How does an antibody hold a surface that is partly oily and partly charged? This site on arsenate reductase from Saprolegniaceae sets methionine and aromatic rings among lysines, arginines and acids. A binder has to cover the nonpolar parts while repaying each charge for the water it loses.

The target's sequence is: MPATLYQNPLCNKCCTAKAMLLKYNEERPDESKLDYQVFEYLHVSWTREMLEDILAKIVPGEKSPSPLVMMRKIESEFTDLGLDKLDPVADRLRLLDAMIAHPILIERPIFIVDDKAVVARPADRIFELLS

The starting antibody Fv is: VH: EVKLHQSGAELVNPGASVKISCKAPGYSIKGILLEWVKQRPGHGLEWIGEISPEVGLPNYNEKFKDKATFTADTSSNTAYMQLSSLTSDDSAVYYCAKGSSEYWGQGTTVTVSS VL: DIELTQSPSSMYASLGERVTITCKASQDVSDDLNWFQQKPGKSPKTLIYHLDELIDGVPSRFSGSGSGQDYSLIISSLEFEDMGIYYCLQDKGFPFTFGGGTKLELK

Predicted complex (target, then binder):
Amino acid sequence: MPATLYQNPLCNKCCTAKAMLLKYNEERPDESKLDYQVFEYLHVSWTREMLEDILAKIVPGEKSPSPLVMMRKIESEFTDLGLDKLDPVADRLRLLDAMIAHPILIERPIFIVDDKAVVARPADRIFELLS
Amino acid sequence: EVKLHQSGAELVNPGASVKISCKAPGYSIKGILLEWVKQRPGHGLEWIGEISPEVGLPNYNEKFKDKATFTADTSSNTAYMQLSSLTSDDSAVYYCAKGSSEYWGQGTTVTVSS
Amino acid sequence: DIELTQSPSSMYASLGERVTITCKASQDVSDDLNWFQQKPGKSPKTLIYHLDELIDGVPSRFSGSGSGQDYSLIISSLEFEDMGIYYCLQDKGFPFTFGGGTKLELK
Repeated sequence: MPATLYQNPLCNKCCTAKAMLLKYNEERPDESKLDYQVFEYLHVSWTREMLEDILAKIVPGEKSPSPLVMMRKIESEFTDLGLDKLDPVADRLRLLDAMIAHPILIERPIFIVDDKAVVARPADRIFELLS
Repeated sequence: EVKLHQSGAELVNPGASVKISCKAPGYSIKGILLEWVKQRPGHGLEWIGEISPEVGLPNYNEKFKDKATFTADTSSNTAYMQLSSLTSDDSAVYYCAKGSSEYWGQGTTVTVSS
Repeated sequence: DIELTQSPSSMYASLGERVTITCKASQDVSDDLNWFQQKPGKSPKTLIYHLDELIDGVPSRFSGSGSGQDYSLIISSLEFEDMGIYYCLQDKGFPFTFGGGTKLELK
């Protein structure tokens, strides 16, 4: 199954992670190369199911991981939409829906391999999924 | 927590080279992004660059691209920075650090004799 | 390069006092702003990563805040072991750059 990198090419940490993945494959025999896809996360049509799947992979074994673990709280949309005042348990679905409506609220880069995912900040967190 | 251990102080002649080592005892350097930093009194802290030892991918500050060379030897779990063509301006304390400077080595003092 | 300007360059403060150290960036660095403490003769010690995330073992009296170009490190109640030099670091853009430091001394 292909791994996935959600990124913004204008983000330095995304550029570093992408460069490390490219070089990682160059140093491996063809049968050992990581099969991966790169998506610009601002152009993805996000769904609750997609976000829930990522959350389960970031925080494995947790029943209802907080959406905040994958959100960019520094964006003006976070405060302008009042998300900073929400209870991440009681208002969970509202946080998910905010990311669907405003993908800029999703933190990047996100790297996914099989049943695991990381927010790669710093970028070397991708190696948590490769070893 | 990751601990970084650097090689000892160096006293060197102008024009020589020096190679500073950085180890992570009990932890693999293959899984980290390693930063190198220079500190001089009156010039503050300067980022020299970074290397991913797993893939051997260096990224240098343009200011240091002709001065510093990063390498890693994964069999000895050791990263290196070589400084070449030393001058008195290269006299400084040099640090290795993990990630975006999350944890720092103890520093290596390089003194270039005049 | 992104320039970081720290204020003040040095200061005196009393035990128990609230201390604020500022870092001004020449351009937007978002939440890619970090803070370090360095004591004489020692290596730097990271206090805050990614704007406001305290490193494990750092006392809760330390906090970070800011956005855009204006950032602050706050010590809510100064303790004796807090003496030293404080630096900000941006890791938004290459090359990574440091502030000039703020020396904090007991009054």

Numbering runs sequentially along each chain, with no antibody scheme. Binder residues are labelled heavy-chain or light-chain, and the residues they contact are the target's. Every structure and effect on binding here is a computer model's prediction, never a measurement. Each candidate is compared with the reference, the best design so far.

Light-chain Ser30 hydrogen-bonds to Arg72, and light-chain Asp32 forms salt bridges with Lys13 and Arg121. Can you tell me whether changing serine 30 to phenylalanine and aspartate 32 to tyrosine improves or worsens binding? The prediction is far worse, with no reliable placement on the target. Rings probably cannot replace small polar partners for these positive charges, though the two mutations cannot be judged separately.

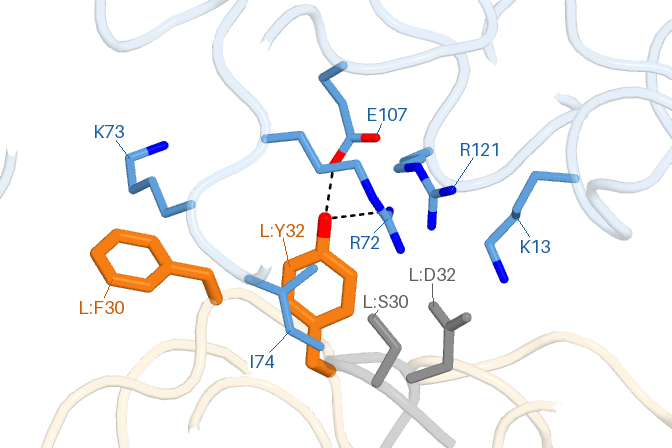
Light-chain serine 30 to phenylalanine and aspartate 32 to tyrosine near Lys13, Arg72 and Arg121, with old side chains gray, new ones orange and target residues blue. These views use one predicted model apiece and draw its polar contacts as dashes; the discussion ignores those that don't recur across predictions.

How would binding shift with light-chain aspartate 32 to proline, at those same salt bridges, and light-chain phenylalanine 94 to isoleucine, where the ring rests on Asn12? It would probably weaken greatly. Again the model cannot settle on a complex. Both candidates remove the same carboxylate, which suggests, without isolating it, that this charge matters.

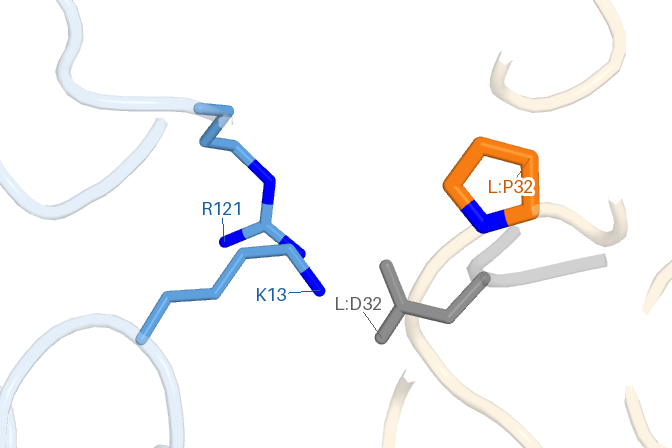
Light-chain aspartate 32 to proline, overlaid on the earlier design's pose, with Lys13 and Arg121.

Light-chain His50 only grazes Glu107 and Arg121. Hypothetically, would histidine 50 to glutamate make this a worse binder or a better one? Far worse, by prediction, and no dependable pose emerges. Arg121 might welcome an acid, but repulsion from the target's Glu107 and the acidic light-chain residues nearby plausibly outweighs that.

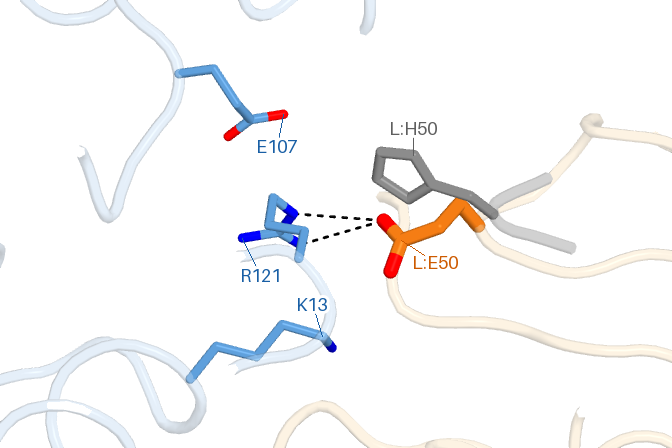
Light-chain histidine 50 to glutamate, with Lys13, Glu107 and Arg121.

Heavy-chain Gly31 scarcely reaches Asp124 and Phe127. Does glycine 31 to lysine improve or worsen binding? It is predicted to improve it greatly, and this candidate becomes the reference. The lysine lies against Phe127 and hydrogen-bonds to the backbone of Leu130. Its hydrocarbon stem and polar tip seem to reach surface that glycine leaves unused.

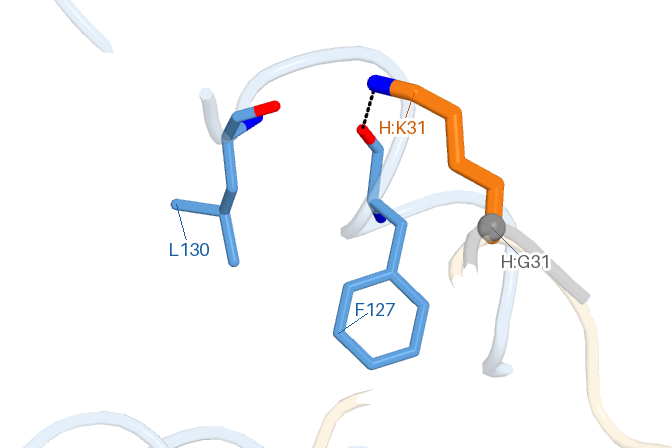
Heavy-chain glycine 31 to lysine, with Phe127 and Leu130.

Heavy-chain Ile32 brushes Asp124 and Phe127, while heavy-chain Glu54 leans on Phe127. How would binding respond to isoleucine 32 to methionine with glutamate 54 to arginine? It would probably not shift, so the reference stands. The methionine just skims Asp124. The arginine contacts Tyr24 and Phe127 and hydrogen-bonds to the Ser131 backbone, but nearness to positive Arg28 may offset those gains.

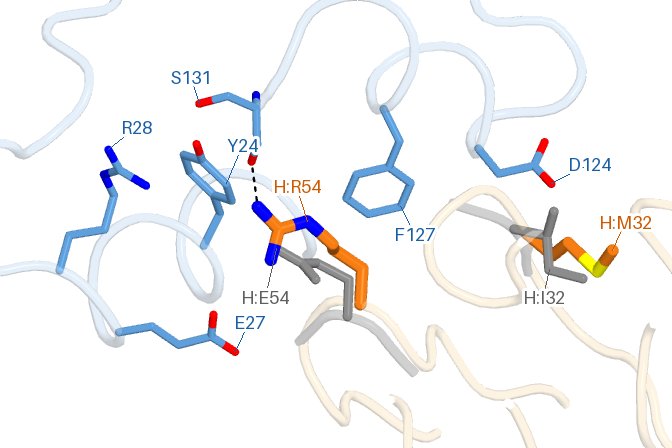
Heavy-chain isoleucine 32 to methionine and glutamate 54 to arginine, with Tyr24, Arg28, Asp124, Phe127 and Ser131.

Heavy-chain Ser52 touches Met20, and light-chain His50 now packs against Arg121 and hydrogen-bonds to it. Would serine 52 to phenylalanine with histidine 50 to glutamate be worse or better? Predicted binding is far worse, with no trustworthy pose. The glutamate already did this alone, so we learn little about the phenylalanine.

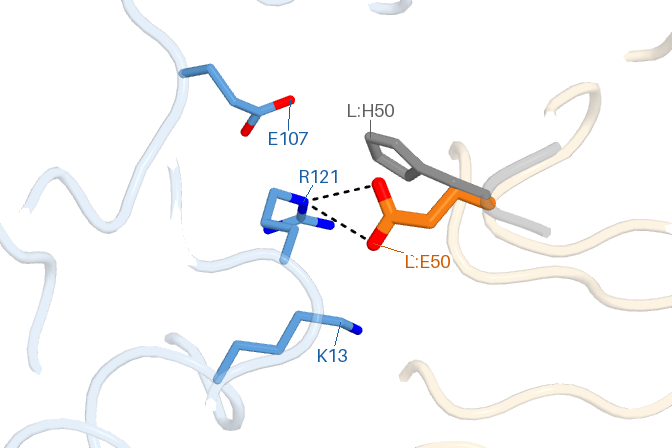
Light-chain histidine 50 to glutamate, shown beside Lys13, Glu107 and Arg121.

Can you tell me what follows from heavy-chain isoleucine 32 to asparagine, at the fringe of Asp124 and Phe127, with heavy-chain serine 52 to valine, beside Met20? Modelled binding worsens sharply. The asparagine hardly meets Asp124, and the valine contacts Met20 and Phe127. However, heavy-chain Glu54 loses Phe127, and light-chain Tyr49 loses Arg121 and Pro122. Such scattered losses suggest that the whole binder sits differently.

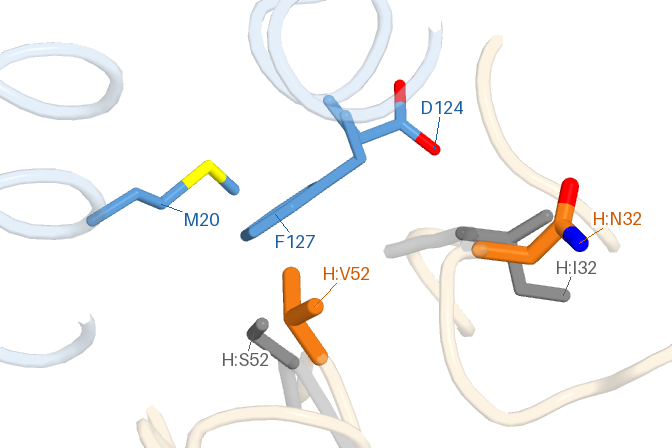
Heavy-chain isoleucine 32 to asparagine and serine 52 to valine, with Met20, Asp124 and Phe127.

Light-chain Glu53 has no lasting contact with the target. How would binding shift with glutamate 53 to lysine? It would likely weaken. The lysine finds no partner either, while light-chain Tyr49 loses Arg121 and Pro122, and light-chain Asp91 loses a backbone hydrogen bond to Asn12. The effect looks indirect, perhaps through reduced attraction to the target's positive patch.

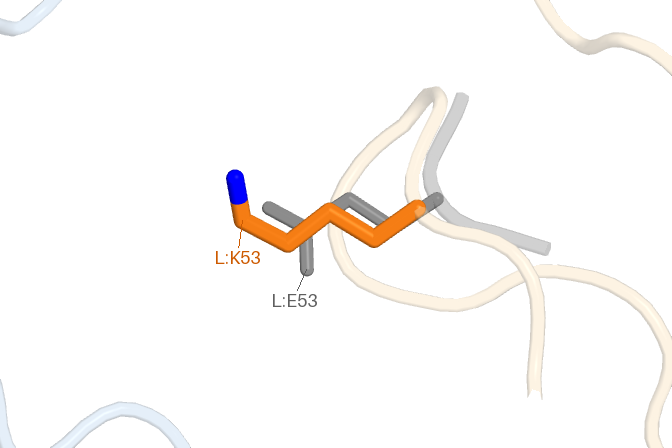
Light-chain glutamate 53 to lysine, with no target residue near enough to draw.

Heavy-chain Leu57 covers Ala19 and Met20, and light-chain Phe94 sits on Asn12. Would leucine 57 to valine with phenylalanine 94 to arginine hurt or help? It is expected to hurt badly. The arginine hydrogen-bonds to Thr16, but the shorter valine falls out of contact and heavy-chain Val55 loses Tyr24. Heavy-chain Leu33 gains Thr16, while heavy-chain Glu54 approaches the like-charged Glu27. Lost nonpolar cover is a plausible cost.

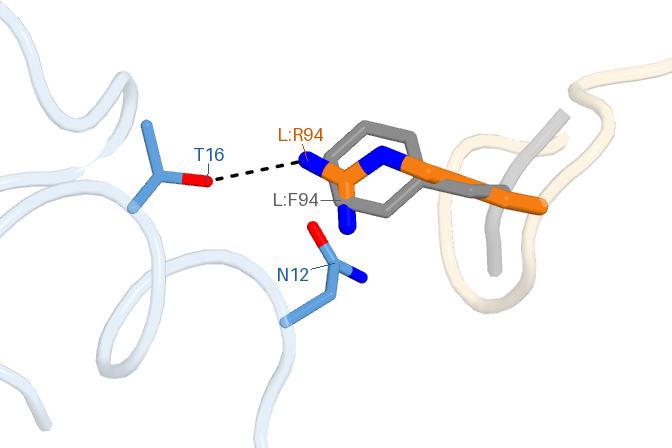
Light-chain phenylalanine 94 to arginine, with Asn12 and Thr16.

Heavy-chain Glu54 rests on Phe127, and heavy-chain Pro58 makes no regular contact. Does glutamate 54 to arginine with proline 58 to lysine improve or worsen binding? It improves it, the model predicts, and both mutations enter the reference. The arginine keeps Phe127 and bonds to the Ser131 backbone, this time without crowding Arg28. Heavy-chain Leu57 gains Lys23, though two light-chain hydrogen bonds to Asn12 disappear. The lysine stays off the target, but replacing proline may let the loop settle differently. Neither mutation earns the credit alone.

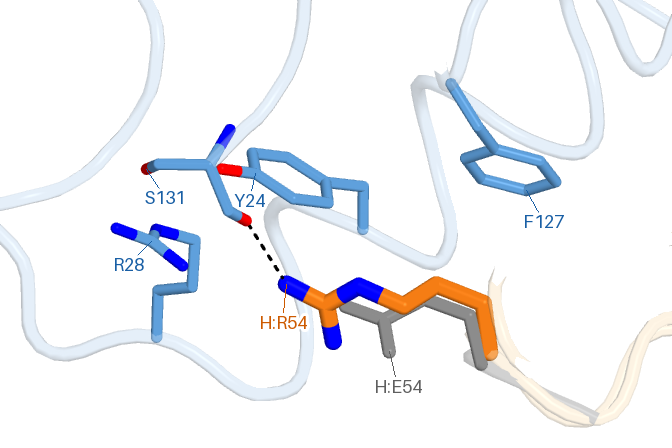
Heavy-chain glutamate 54 to arginine, with Tyr24, Arg28, Phe127 and Ser131.

Heavy-chain Leu33 packs against Met20 and Asp124, and its backbone hydrogen-bonds to Asp124. How would binding move with leucine 33 to arginine? It would probably weaken a great deal. The arginine retains the packing and forms a salt bridge with Asp124, but the backbone bond goes, as does heavy-chain Ser52's contact with Met20. The ion pair apparently cannot pay for putting a bulky charge beside methionine.

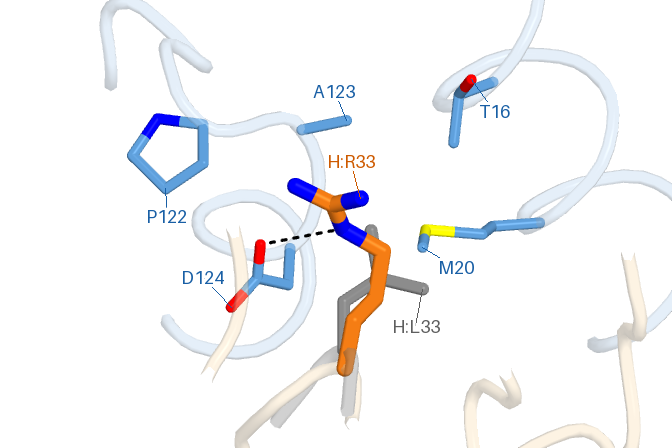
Heavy-chain leucine 33 to arginine, with Thr16, Met20, Ala123 and Asp124.

Heavy-chain Val55 nestles among Met20, Lys23, Tyr24 and Phe127, while light-chain Phe94 meets Asn12. Would valine 55 to glutamate with phenylalanine 94 to histidine make a worse binder or a better one? A far worse one, as computed. The glutamate keeps Lys23 and adds packing and a backbone bond with Glu27, but abandons the three hydrophobic residues. The histidine only skims Asn12. Gains elsewhere, including a salt bridge from heavy-chain Lys98 to Asp124, seem unable to replace that packing.

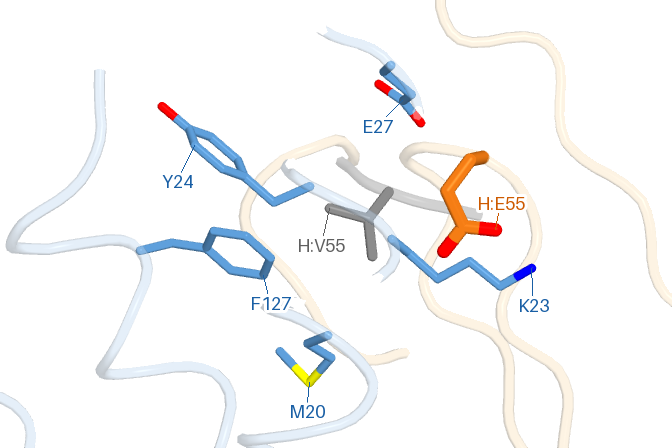
Heavy-chain valine 55 to glutamate, with Met20, Lys23, Tyr24, Glu27 and Phe127.

Can you call the effect of heavy-chain leucine 33 to isoleucine, against Met20 and Asp124, with light-chain phenylalanine 94 to leucine, against Asn12? Predicted binding worsens. The isoleucine preserves the packing and backbone bond, but the leucine hardly reaches Asn12, and heavy-chain Ser52 slips off Met20. Either the altered branching or the missing ring could be responsible.

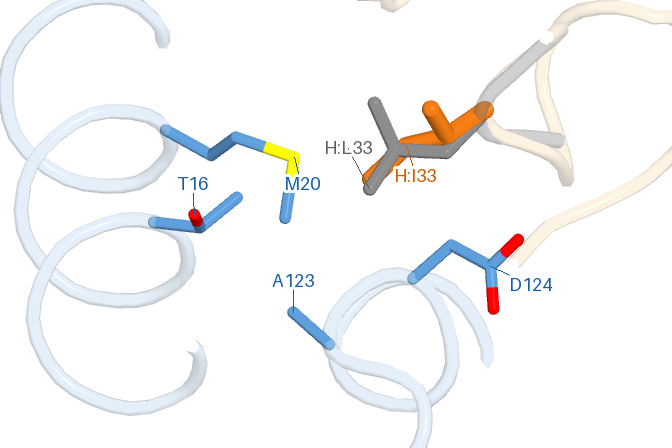
Heavy-chain leucine 33 to isoleucine, with Thr16, Met20, Ala123 and Asp124.

Heavy-chain Glu102 has no stable contact, and light-chain Gly93 grazes Asn12. How would binding shift with glutamate 102 to asparagine and glycine 93 to glutamate? It would probably strengthen, and both mutations join the reference. Neither new residue engages the target, so direct contacts do not explain the gain. Heavy-chain Ser52 loses Met20, while heavy-chain Lys98 forms a salt bridge with Asp124, perhaps helped by the removal of a competing acid.

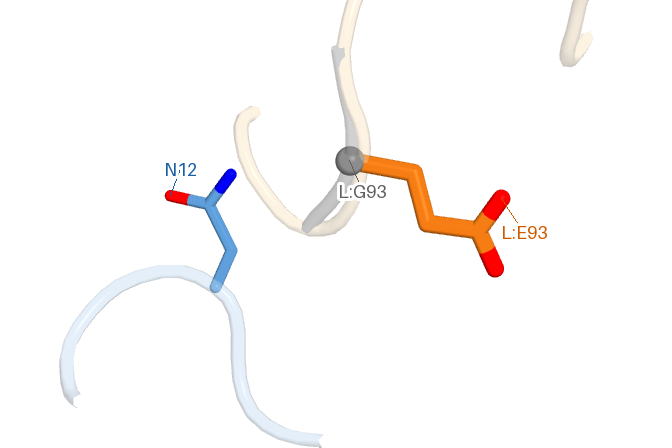
Light-chain glycine 93 to glutamate, with Asn12.

Heavy-chain Leu33 still holds Met20 and Asp124, and light-chain Asp91 grips Lys13 with a salt bridge and a backbone hydrogen bond. Hypothetically, would leucine 33 to lysine with aspartate 91 to serine be worse or better? Far worse, the model says. Both backbone bonds survive, but the lysine leaves Met20 and the serine cannot form the salt bridge. Light-chain Tyr49 also loses Pro122, although heavy-chain Ser52 gains Phe127. Each mutation plausibly removes a useful side-chain match.

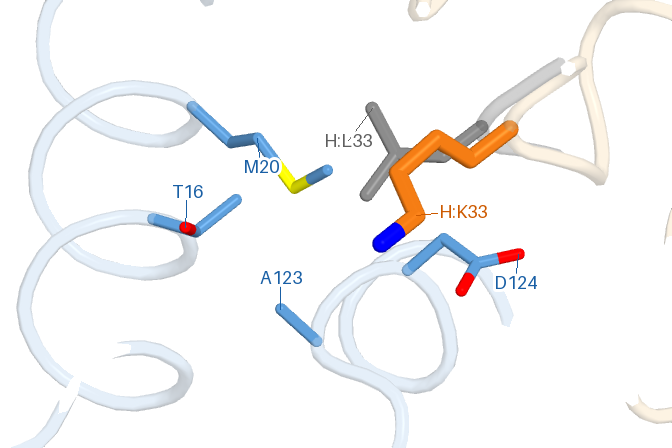
Heavy-chain leucine 33 to lysine, with Thr16, Met20, Ala123 and Asp124.

Heavy-chain Ser52 now only brushes Met20 and Phe127, and light-chain Phe94 remains on Asn12. Does serine 52 to proline with phenylalanine 94 to tyrosine improve or worsen binding? The computed effect is a worsening. The proline packs against both its neighbors, the tyrosine keeps Asn12 and bonds to Thr16, and heavy-chain Gly56 bonds to Glu27. Yet heavy-chain Val55 loses Phe127, heavy-chain Leu57 loses Lys23, and light-chain Phe96 loses Asn12. The new contacts may come at the expense of better ones.

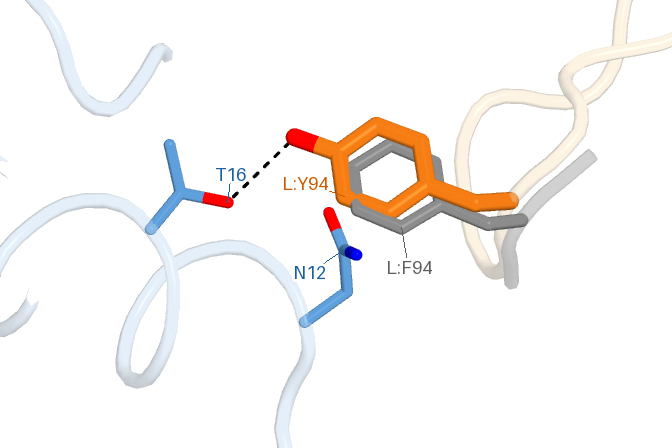
Light-chain phenylalanine 94 to tyrosine, with Asn12 and Thr16.

Heavy-chain Glu50 just reaches Thr16, while heavy-chain Val55 spans Met20, Lys23, Tyr24 and Phe127. How would binding shift with glutamate 50 to proline and valine 55 to alanine? It would likely weaken greatly. The proline makes no lasting contact, the alanine keeps only Met20, and heavy-chain Leu33 loses Met20. Alanine is probably too small for this hollow, and proline may also distort its strand.

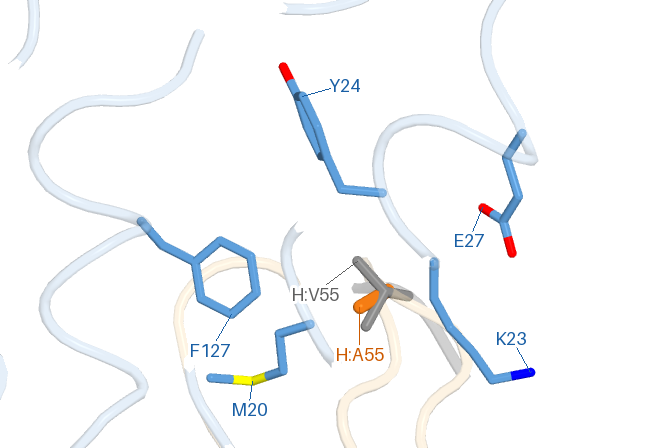
Heavy-chain valine 55 to alanine, with Met20, Lys23, Tyr24, Glu27 and Phe127.

The best design overall carries heavy-chain glycine 31 to lysine, glutamate 54 to arginine, proline 58 to lysine and glutamate 102 to asparagine, plus light-chain glycine 93 to glutamate. Its interface is modelled with confidence, and it is predicted to bind far better than the start.

Its sequence is: VH: EVKLHQSGAELVNPGASVKISCKAPGYSIKKILLEWVKQRPGHGLEWIGEISPRVGLKNYNEKFKDKATFTADTSSNTAYMQLSSLTSDDSAVYYCAKGSSNYWGQGTTVTVSS VL: DIELTQSPSSMYASLGERVTITCKASQDVSDDLNWFQQKPGKSPKTLIYHLDELIDGVPSRFSGSGSGQDYSLIISSLEFEDMGIYYCLQDKEFPFTFGGGTKLELK

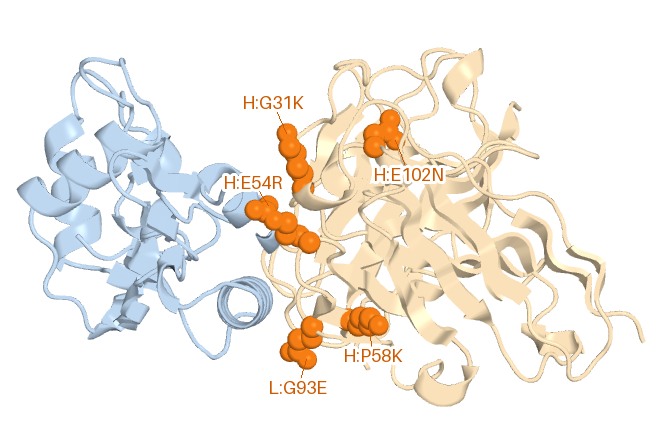
The whole final complex, with the target pale blue, the binder pale orange and side chains that differ from the start as orange spheres.

So what does this target want? Around its Met20, Tyr24 and Phe127, the predictions favor nonpolar side chains of the right reach: heavy-chain Leu33, Val55 and Leu57. At the rim they favor long basic ones, with heavy-chain Arg54 reaching the Ser131 backbone and heavy-chain Lys98 pairing with Asp124. Heavy-chain Lys31 gives the only large predicted gain from a single mutation, although its contacts do not persist in the final model.

On the other side, the predictions favor light-chain Asp31, Asp32 and Asp91 facing the target's Lys13, Arg72 and Arg121, with light-chain Tyr49 on Pro122 and light-chain Phe94 and Phe96 on Asn12. They argue against an acid at light-chain 50, a lysine at light-chain 53 and a positive charge at heavy-chain 33. They also discourage shrinking heavy-chain 55 or 57, enlarging heavy-chain 52 or replacing light-chain Phe94, though those changes are only seen alongside others. An added salt bridge or hydrogen bond is not enough: the predictions favor candidates that preserve both the hydrophobic cover and the light-chain charge pairs.